Designing a minibinder against a DNA-packaging protein

This site on the DNA-packaging protein asks a binder to cover a long, partly hydrophobic helix while accommodating the charged and polar groups along its edges. An extended N-terminal segment lies at one end, and a region rich in lysine and arginine at the other.

The target sequence, possibly a single domain of the protein: MKVILDPEERQKIQSMVIEAVHDGIKQATNFKPYLNRKEVAKYFGVADSTISYWATLGMPIAVIDGRKLYGKQSITEWLKSKEQPKKEQNKKPLTIAVINGKKK

The starting minibinder, 86 residues long: SIASWSPRVLRLLQRLLQAVKNETISQMEAFDPRENAALGKMKGKSEDEKDDEYSAALKRHIASLYRQAPAKGEKVIAAIEEAKSQ

In silico complex, binder last:
């Protein structure tokens, strides 16, 4: 005797399949370690021109035969180097004298 | 509800869903936007304009994968119904 799934079960399976397709797309795009300028701008949630501006600030770019490739990992590491601790935002860096005196 | 299914059927569902995901990954990895872009639109274009056409080709491919999802869902449902009928 053949079992037939009820409508709620069918709808749930269809939703799970859509999620599996979505996850496959997301994982495949996450395997792409180097992006073009438009792709990397979308990846970091910024304008294309912002990526070009960041390049002038020392953002790493791979260049092969004039073609520019933007590495997700290397750019993420560069962005991490620009982070400031919340307590240190808007504060001047410690002087050598303060560092040598050690805060107590 | 699906939570009440036997462990054997739940493991089958997991394997079928993983197969759908793996097939989707393979379809993404096999797609070359340069081969699927509108070649007649490439003449005289800058590298940025060519990248726009390649992005459009990729978006069409992704939309196609989502359009295929209901049919893949029916195949999963049929496999589950067959397993529960054994």
């Amino acid at each position: 005797m053949k079992v037939i799934l009820d409508p709620e079960e069918r709808q749930k399976i269809q939703s799970m399949v859509i999620e599996a397709v979505h996850d496959g797309i997301k994982q495949a795009t996450n395997f792409k370690p180097y992006l073009n300028r438009k792709e990397v701008a979308k990846y970091f949630g910024v304008a294309d021109s912002t990526i070009s501006y960041w390049a002038t600030l020392g953002m790493p770019i791979a260049v092969i035969d004039g073609r520019k490739l933007y590495g997700k990992q290397s750019i993420t590491e560069w962005l991490k180097s620009k982070e400031q601790p919340k307590k240190e935002q808007n504060k001047k860096p410690l002087t050598i004298a303060v560092i040598n005196g050690k805060k107590k | 509800s699906i939570a009440s299914w036997s462990p054997r059927v739940l493991r089958l569902l997991q394997r079928l869903l993983q197969a759908v995901k793996n097939e989707t990954i393979s379809q993404m990895e096999a797609f070359d936007p340069r081969e699927n872009a509108a070649l007649g639109k490439m003449k005289g274009k800058s590298e940025d304009e060519k990248d726009d056409e390649y992005s459009a080709a990729l978006k069409r491919h992704i939309a196609s994968l989502y359009r295929q999802a209901p049919a893949k869902g029916e195949k999963v449902i049929a496999a589950i119904e067959e397993a529960k009928s054994q």

All structures and binding changes here are computed predictions, not observations. Target residues are always labelled as such, and all others belong to the binder. Each design is made from the running best, initially the starting sequence.

The sequence containing K21->Y/S85->L is predicted to bind about as tightly as the start. K21, on the binder's first helix, lies against target A20 and D23 and hydrogen bonds to target Q27. Tyrosine gives up that bond and rests along target D23, G24 and Q27. At the end of the second helix, leucine exchanges the hydrogen bond from S85 to the backbone of target V3 for packing against target K2 and V3. Packing may compensate for the lost bonds, and neither edit is kept.

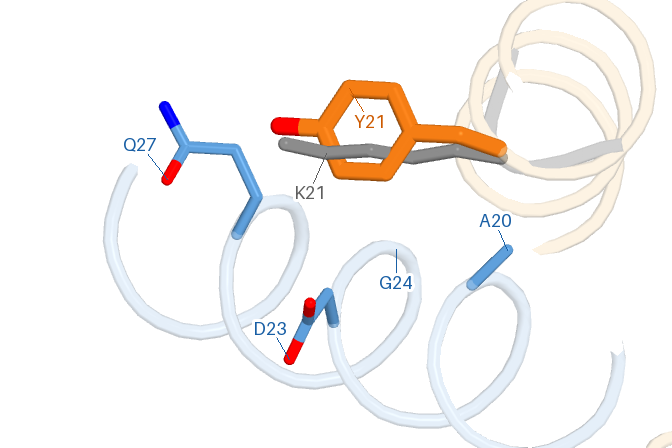
K21->Y beside target A20, D23, G24 and Q27, with the old side chain gray, the new one orange and target residues blue. Throughout, dashed lines are the polar contacts of just the one model drawn; the discussion ignores those that don't recur across predictions.

When T24->F/E82->Q is introduced, the modelled complex is about as tight as before. T24 sits against target V21 and G24, whereas the much larger phenylalanine keeps only the valine contact. Position 82 has no steady contact in either form. The ring appears to find nothing extra to cover, and the start remains the running best.

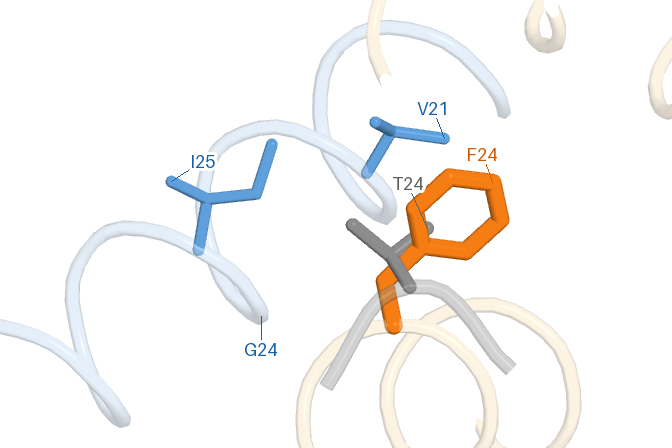
T24->F with target V21, G24 and I25.

K21->E/I25->T/E81->V leaves the design an equally good binder, by prediction. E21 loses the bond to target Q27 and puts a negative charge near target D23, while T25 gains a hydrogen bond to the backbone of target G24. V81 still touches target L5, but lacks the glutamate's bond to that backbone and its salt bridge to target R10. S85 also loses its bond to target V3. The contacts do not explain why these losses cost so little, and the edits are dropped.

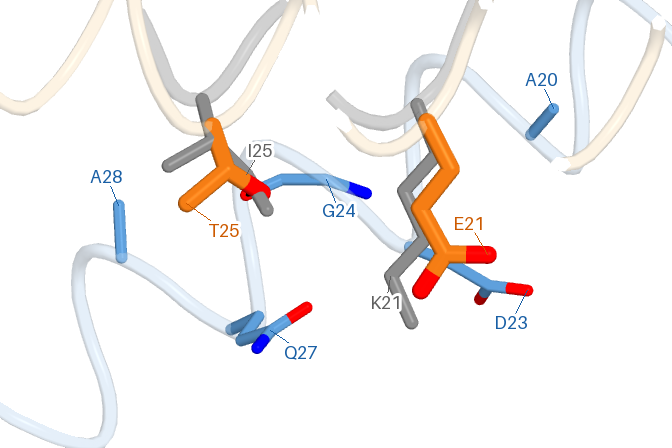
K21->E/I25->T with target A20, D23, G24, Q27 and A28.

For K50->L/S55->E, the predicted call is enhanced binding. Neither original residue, both on the second helix, has a steady target contact. L50 now lies against target G66 and R67, while E55 sits near the like-charged target E39. Nearby, E47 gains a salt bridge to target R37 and a hydrogen bond to target Y70, and D52 loses its bridge to target K38. Replacing lysine with leucine beside a basic patch plausibly helps, although the edits are not tested apart. Both are carried forward.

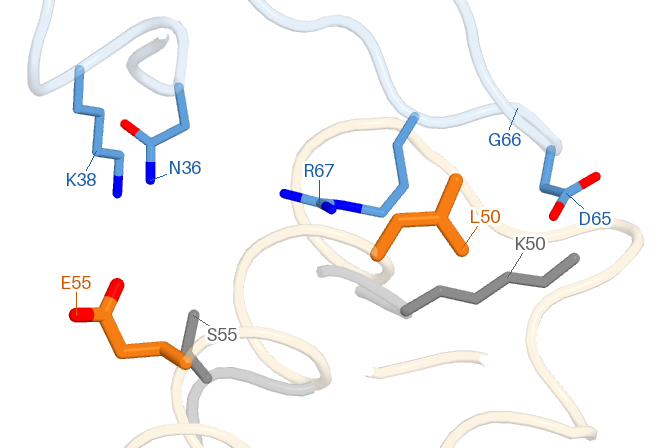
K50->L/S55->E with target N36, K38, D65, G66 and R67.

Carrying K21->F/I25->N/E74->Y, the binder is expected to perform much like the running best. F21 lies along target D23, G24 and Q27, as tyrosine does, and N25 hydrogen bonds to the backbone of target G24. Y74 only grazes target R10 and Q14, where E74 makes a salt bridge and a hydrogen bond. This suggests that those polar links are dispensable, perhaps because water competes for them. Nothing is kept.

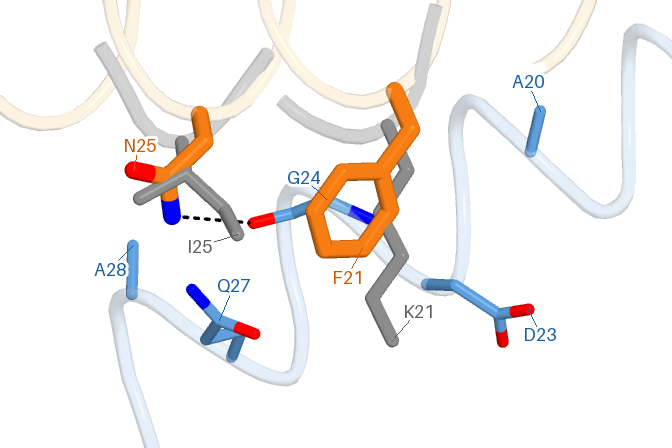
K21->F/I25->N with target A20, D23, G24, Q27 and A28.

The sequence containing K21->R/V76->I/I77->Y binds with about unchanged tightness in the model. R21 retains contact only with target D23, and I76 only with target I13. Y77 reaches beyond the isoleucine's partners, target R10 and I13, to target L5 and Q14, and hydrogen bonds to target Q14 and the backbone of target R10. Meanwhile E74 loses its polar links and W5 loses target I13. Gains and losses may cancel, and the running best stands.

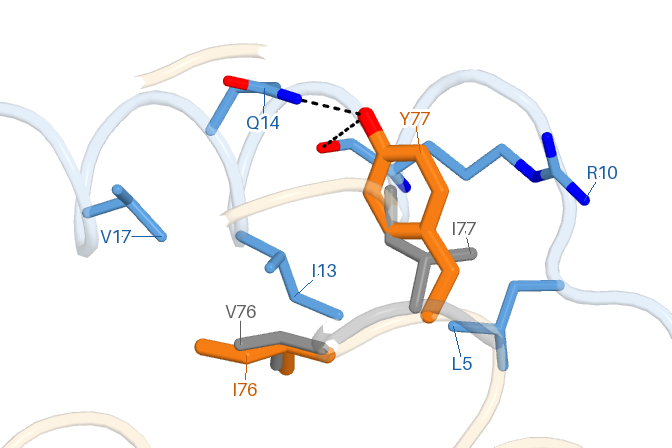
V76->I/I77->Y with target L5, R10, I13, Q14 and V17.

When R34->A/E47->K/K72->R/E74->P is introduced, the predicted complex is essentially no different in strength. Positions 34 and 72 have at most glancing contacts before and after. K47 gives up the glutamate's links to target R37 and Y70 and sits near the like-charged target K68, while P74 loses the bonds to target R10 and Q14. A69 takes over contact with target V21 from Y66. The contacts leave the tolerance of this charge reversal unexplained, and the edits are set aside.

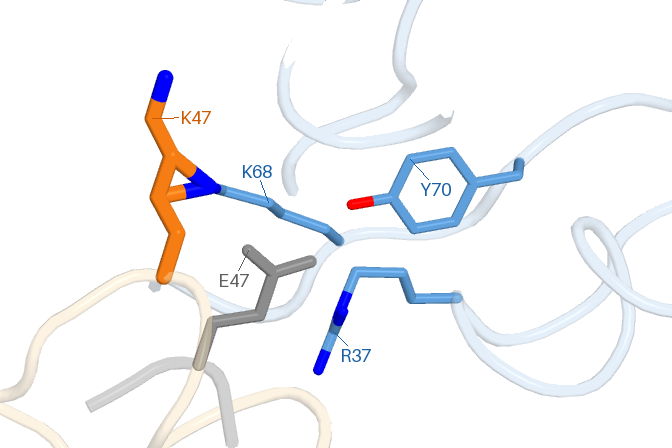
E47->K with target R37, K68 and Y70.

S1->D/D48->E/A69->Q leaves the design a far weaker binder in the prediction. It adopts a different pose in which none of the new residues has a steady contact, and the salt bridge from D48 to target R37 is gone. In the running best, A69 lightly touches target Q14, V17, I18 and V21, so glutamine may be too large and polar for that space. The other edits could also contribute, and all are discarded.

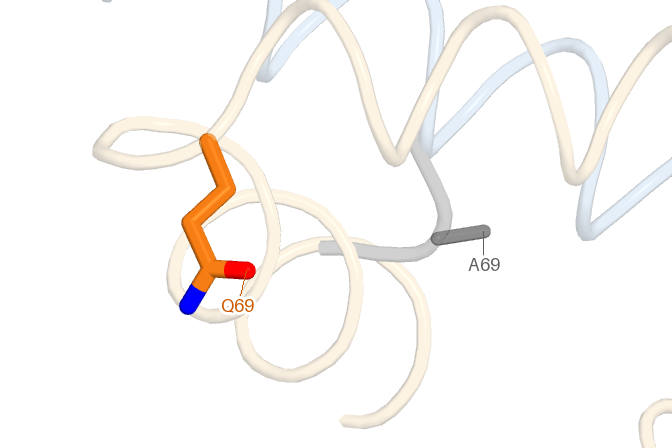
A69->Q with the old binder laid onto the new pose, where no target residue is close enough to be drawn.

For M28->R/R34->K, the predicted call is greatly reduced binding. The model cannot place this binder reliably, so there are no new contacts to read. M28 normally covers target I25 and A28, while R34 only brushes target I64. Since alanine at 34 is tolerated in an earlier design, the likelier cause is a charged arginine facing the nonpolar side of the target helix. Neither edit is kept.

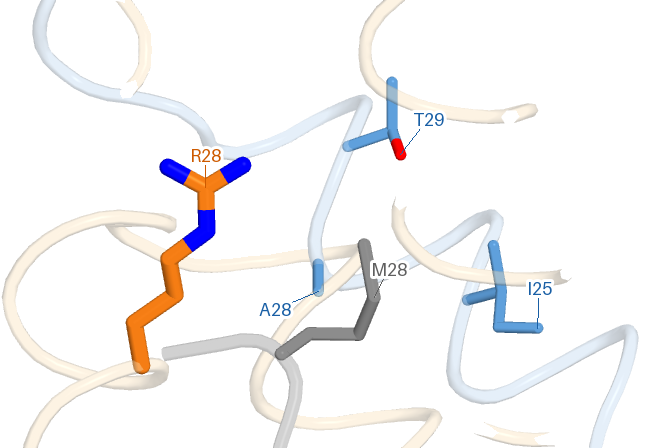
M28->R, laid onto the earlier design's pose, with target I25, A28 and T29.

Carrying I62->M/E74->Q/S85->N, the binder is predicted to be about as strong as the running best. Methionine preserves the hydrophobic contact of I62 with target I25. Q74 hydrogen bonds to target R10 in place of the salt bridge and no longer bonds to target Q14. N85 keeps the bond to the backbone of target V3 and adds packing there and on target K2, although E81 slips off target V3. The chemistry is largely conserved, and the running best is unchanged.

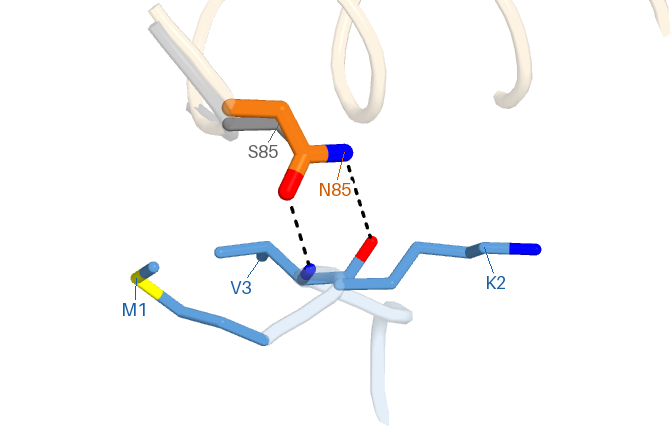
S85->N with target M1, K2 and V3.

The sequence containing E53->I/H61->F/G73->L/A79->K is predicted to bind more tightly. G73, having no side chain, only skims target I13, Q14 and V17, whereas leucine settles against target I13 and Q14. I2 gains contact with target I13 and I77 with target L5, while V76 loses target I13, and P70 and E74 lose their bonds to target Q14. Filling a gap with a nonpolar side chain is a plausible reason for the gain. Positions 53, 61 and 79 have no steady target contact, but could act through the binder's fold. All four edits are carried forward.

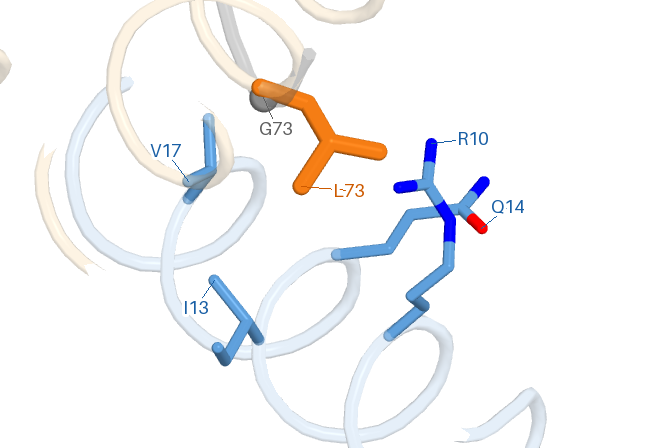
G73->L with target R10, I13, Q14 and V17.

When S1->N/I77->W is introduced, the computed complex is far weaker. No trustworthy binding arrangement emerges. S1 has only a faint contact with target E9, but I77 is tucked among target L5, R10 and I13, one helical turn from the new L73. Tryptophan may overcrowd this spot. Size alone is an incomplete explanation, since tyrosine is tolerated here in a design that still has G73. Both edits are dropped.

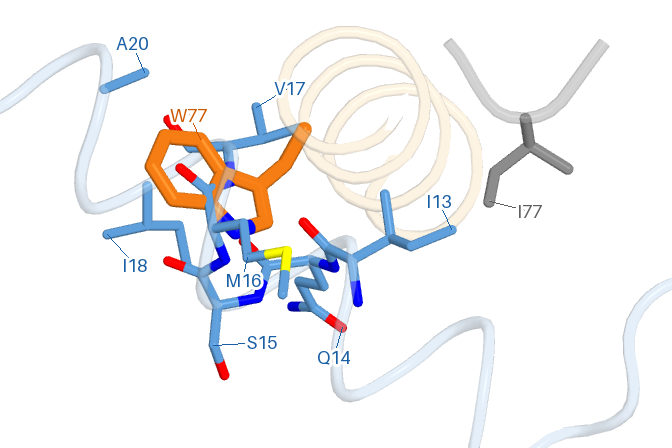
I77->W, laid onto the earlier design's pose, with target residues including I13, Q14, M16 and V17.

V20->I/E47->N/E81->M/S85->V leaves the design a much weaker predicted binder. The pose shifts, and none of the edited positions holds a steady contact. V20 loses target A20, position 47 loses target R37, K68 and Y70, and positions 81 and 85 release the target's N-terminal segment. L50 also leaves target G66 and R67. Other designs tolerate changes at 47, 81 and 85, so either extra bulk at 20 or the particular combination may be responsible. None is kept.

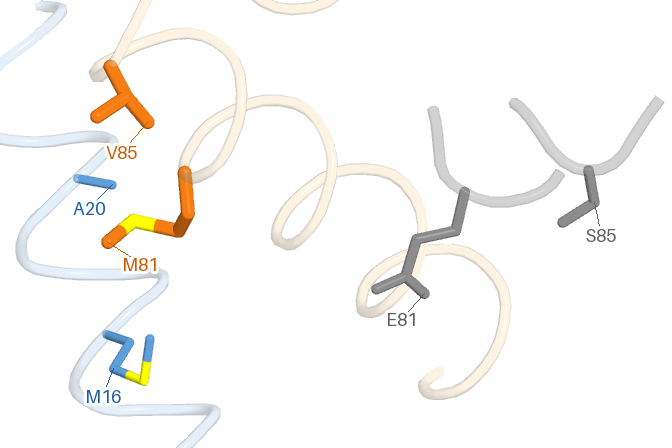
E81->M/S85->V with target M16 and A20, the old binder laid onto the new pose.

For E47->Q/I62->M/E74->W/E81->F, the predicted call is sharply reduced binding. Q47 retains only target K68, and F81 only target V3, without the bond to the backbone of target L5. L50 again loses its partners. M62 still touches target I25, W74 trades its salt bridge for packing across target L5, R10, I13 and Q14, and D52 regains target K38. These additions apparently fail to offset losses at both ends of the interface, though no single edit can be blamed. The running best stands.

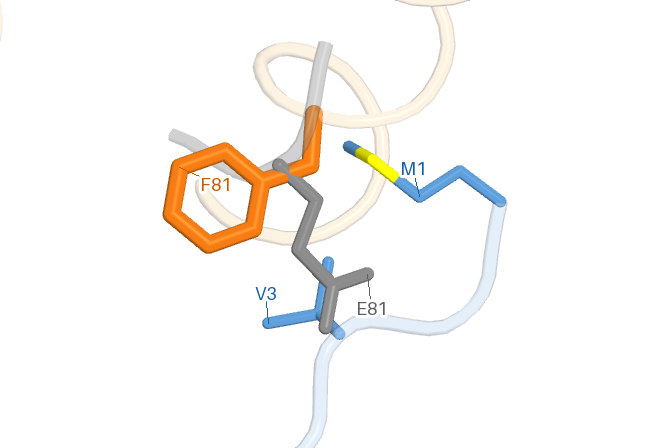
E81->F with target M1 and V3, the old binder laid onto the new pose.

Carrying K21->V/I62->K/L73->A, the binder is expected to be far weaker than the running best. Its placement is too uncertain to give contacts. Lysine brings a charge to where I62 meets target I25, and alanine removes most of the side chain that covers target I13 and Q14. Position 21 accepts varied residues in other designs, which makes 62 and 73 the likelier causes. The edits are discarded.

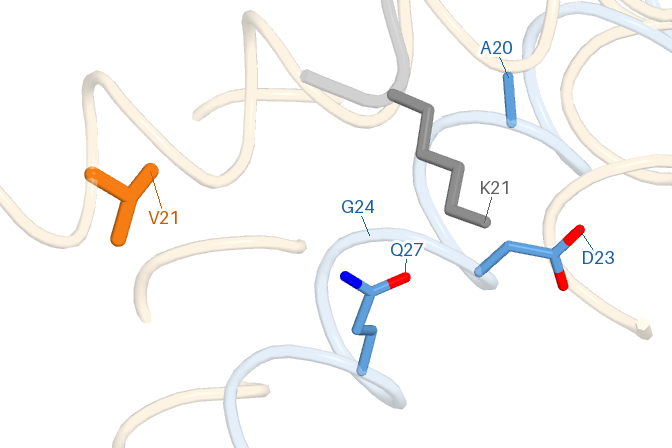
K21->V, laid onto the earlier design's pose, with target A20, D23, G24 and Q27.

The sequence containing K21->R/P33->A/E74->Q binds more tightly in the model. The edited residues' own contacts do not explain this: R21 loses the bond to target Q27, Q74 loses the salt bridge to target R10, and position 33 has no steady contact either way. The gains lie elsewhere, as D32 forms a salt bridge with target K32, and N36 bonds to target R67 and rests against target L69. Some packing by I2, L50 and Y54 is lost. Removing a proline may let the first helix settle closer to the target, but that edit is not isolated. All three are carried forward.

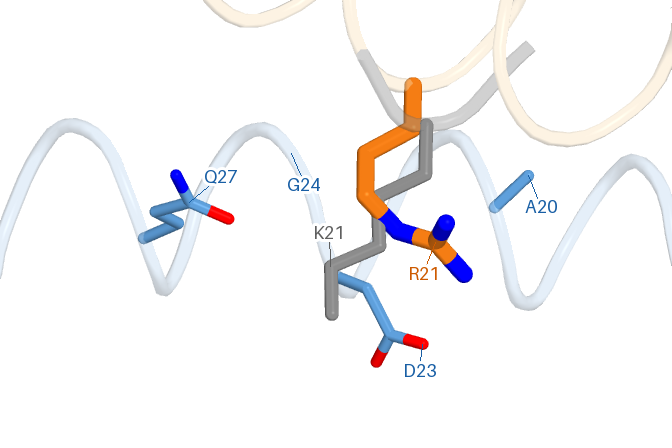
K21->R with target A20, D23, G24 and Q27.

When W5->M/R21->K/L50->K/K79->A is introduced, the predicted complex is about equally tight. W5, in the binder's N-terminal loop, covers target L5, E9 and I13 and hydrogen bonds to the glutamate, whereas methionine merely grazes them. K21 recovers its bond to target Q27, K50 bonds to the backbone of target G66, and K84 gains a salt bridge to target E9. Position 79 stays out of contact. These gains may mask a cost at position 5, and leucine at 50 seems dispensable in this setting. The edits are not kept.

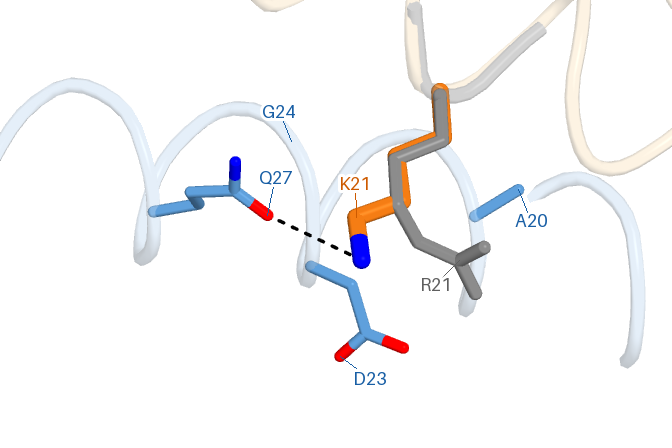
R21->K with target A20, D23, G24 and Q27.

W5->L/N36->Q leaves the design a weaker binder, by prediction. Q36 preserves the asparagine's contacts with target R67 and L69, but nearby G40 loses its backbone hydrogen bond with target G66. Leucine at 5 only brushes target L5 and E9 and cannot donate the tryptophan's hydrogen bond. New contacts from S4 to target E9 and from L13 to target I13 and M16 seem insufficient to compensate. Either edit could carry the cost, and both are dropped.

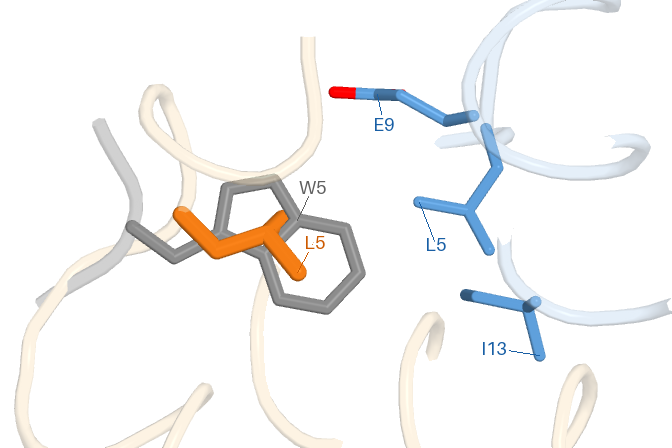
W5->L with target L5, E9 and I13.

The overall best design carries K21->R/P33->A/K50->L/E53->I/S55->E/H61->F/G73->L/E74->Q/A79->K. It is predicted to bind far better than the start, with a confidently modelled interface.

Its sequence: SIASWSPRVLRLLQRLLQAVRNETISQMEAFDARENAALGKMKGKSEDELDDIYEAALKRFIASLYRQAPAKLQKVIAKIEEAKSQ

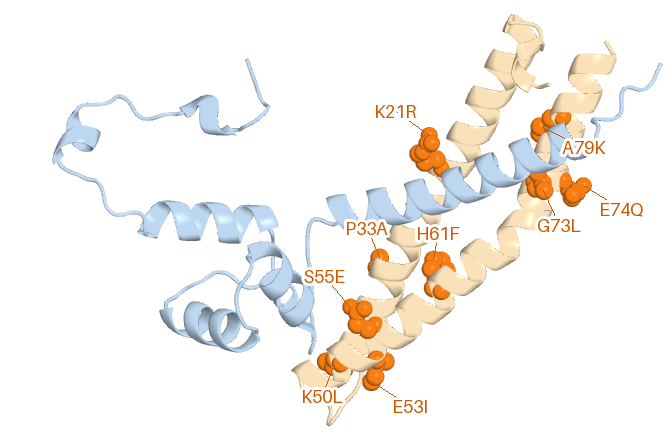
The whole final complex, with the target pale blue, the binder pale orange and side chains that differ from the start as orange spheres.

Against this target, the predictions favor a continuous, largely nonpolar surface along the target helix. M28, I62, L65 and Y66 surround target I25, while L17, V20, T24 and V76 follow target M16, V17, A20 and V21. L73 covers target I13 and Q14, with I77 next to it. W5 supplies both a broad ring and a hydrogen bond donor near target E9.

At the ends of the site, the favored design mixes packing with polar partners. E81 and S85 bond to the backbone of the target's N-terminal segment. D32, E47, D48 and D51 face the target's basic region, supported by N36, G40 and L50, and alanine rather than proline at 33 accompanies the added contacts there. Positions 21, 25 and 74 accept varied side chains.

The predictions argue against positive charges at 28 or 62, extra bulk at 20 or 69, tryptophan at 77, shrinking W5 or L73, and replacing E47 and E81 together. Each of these cautions is inferred from designs with several edits, so none is established for a single residue.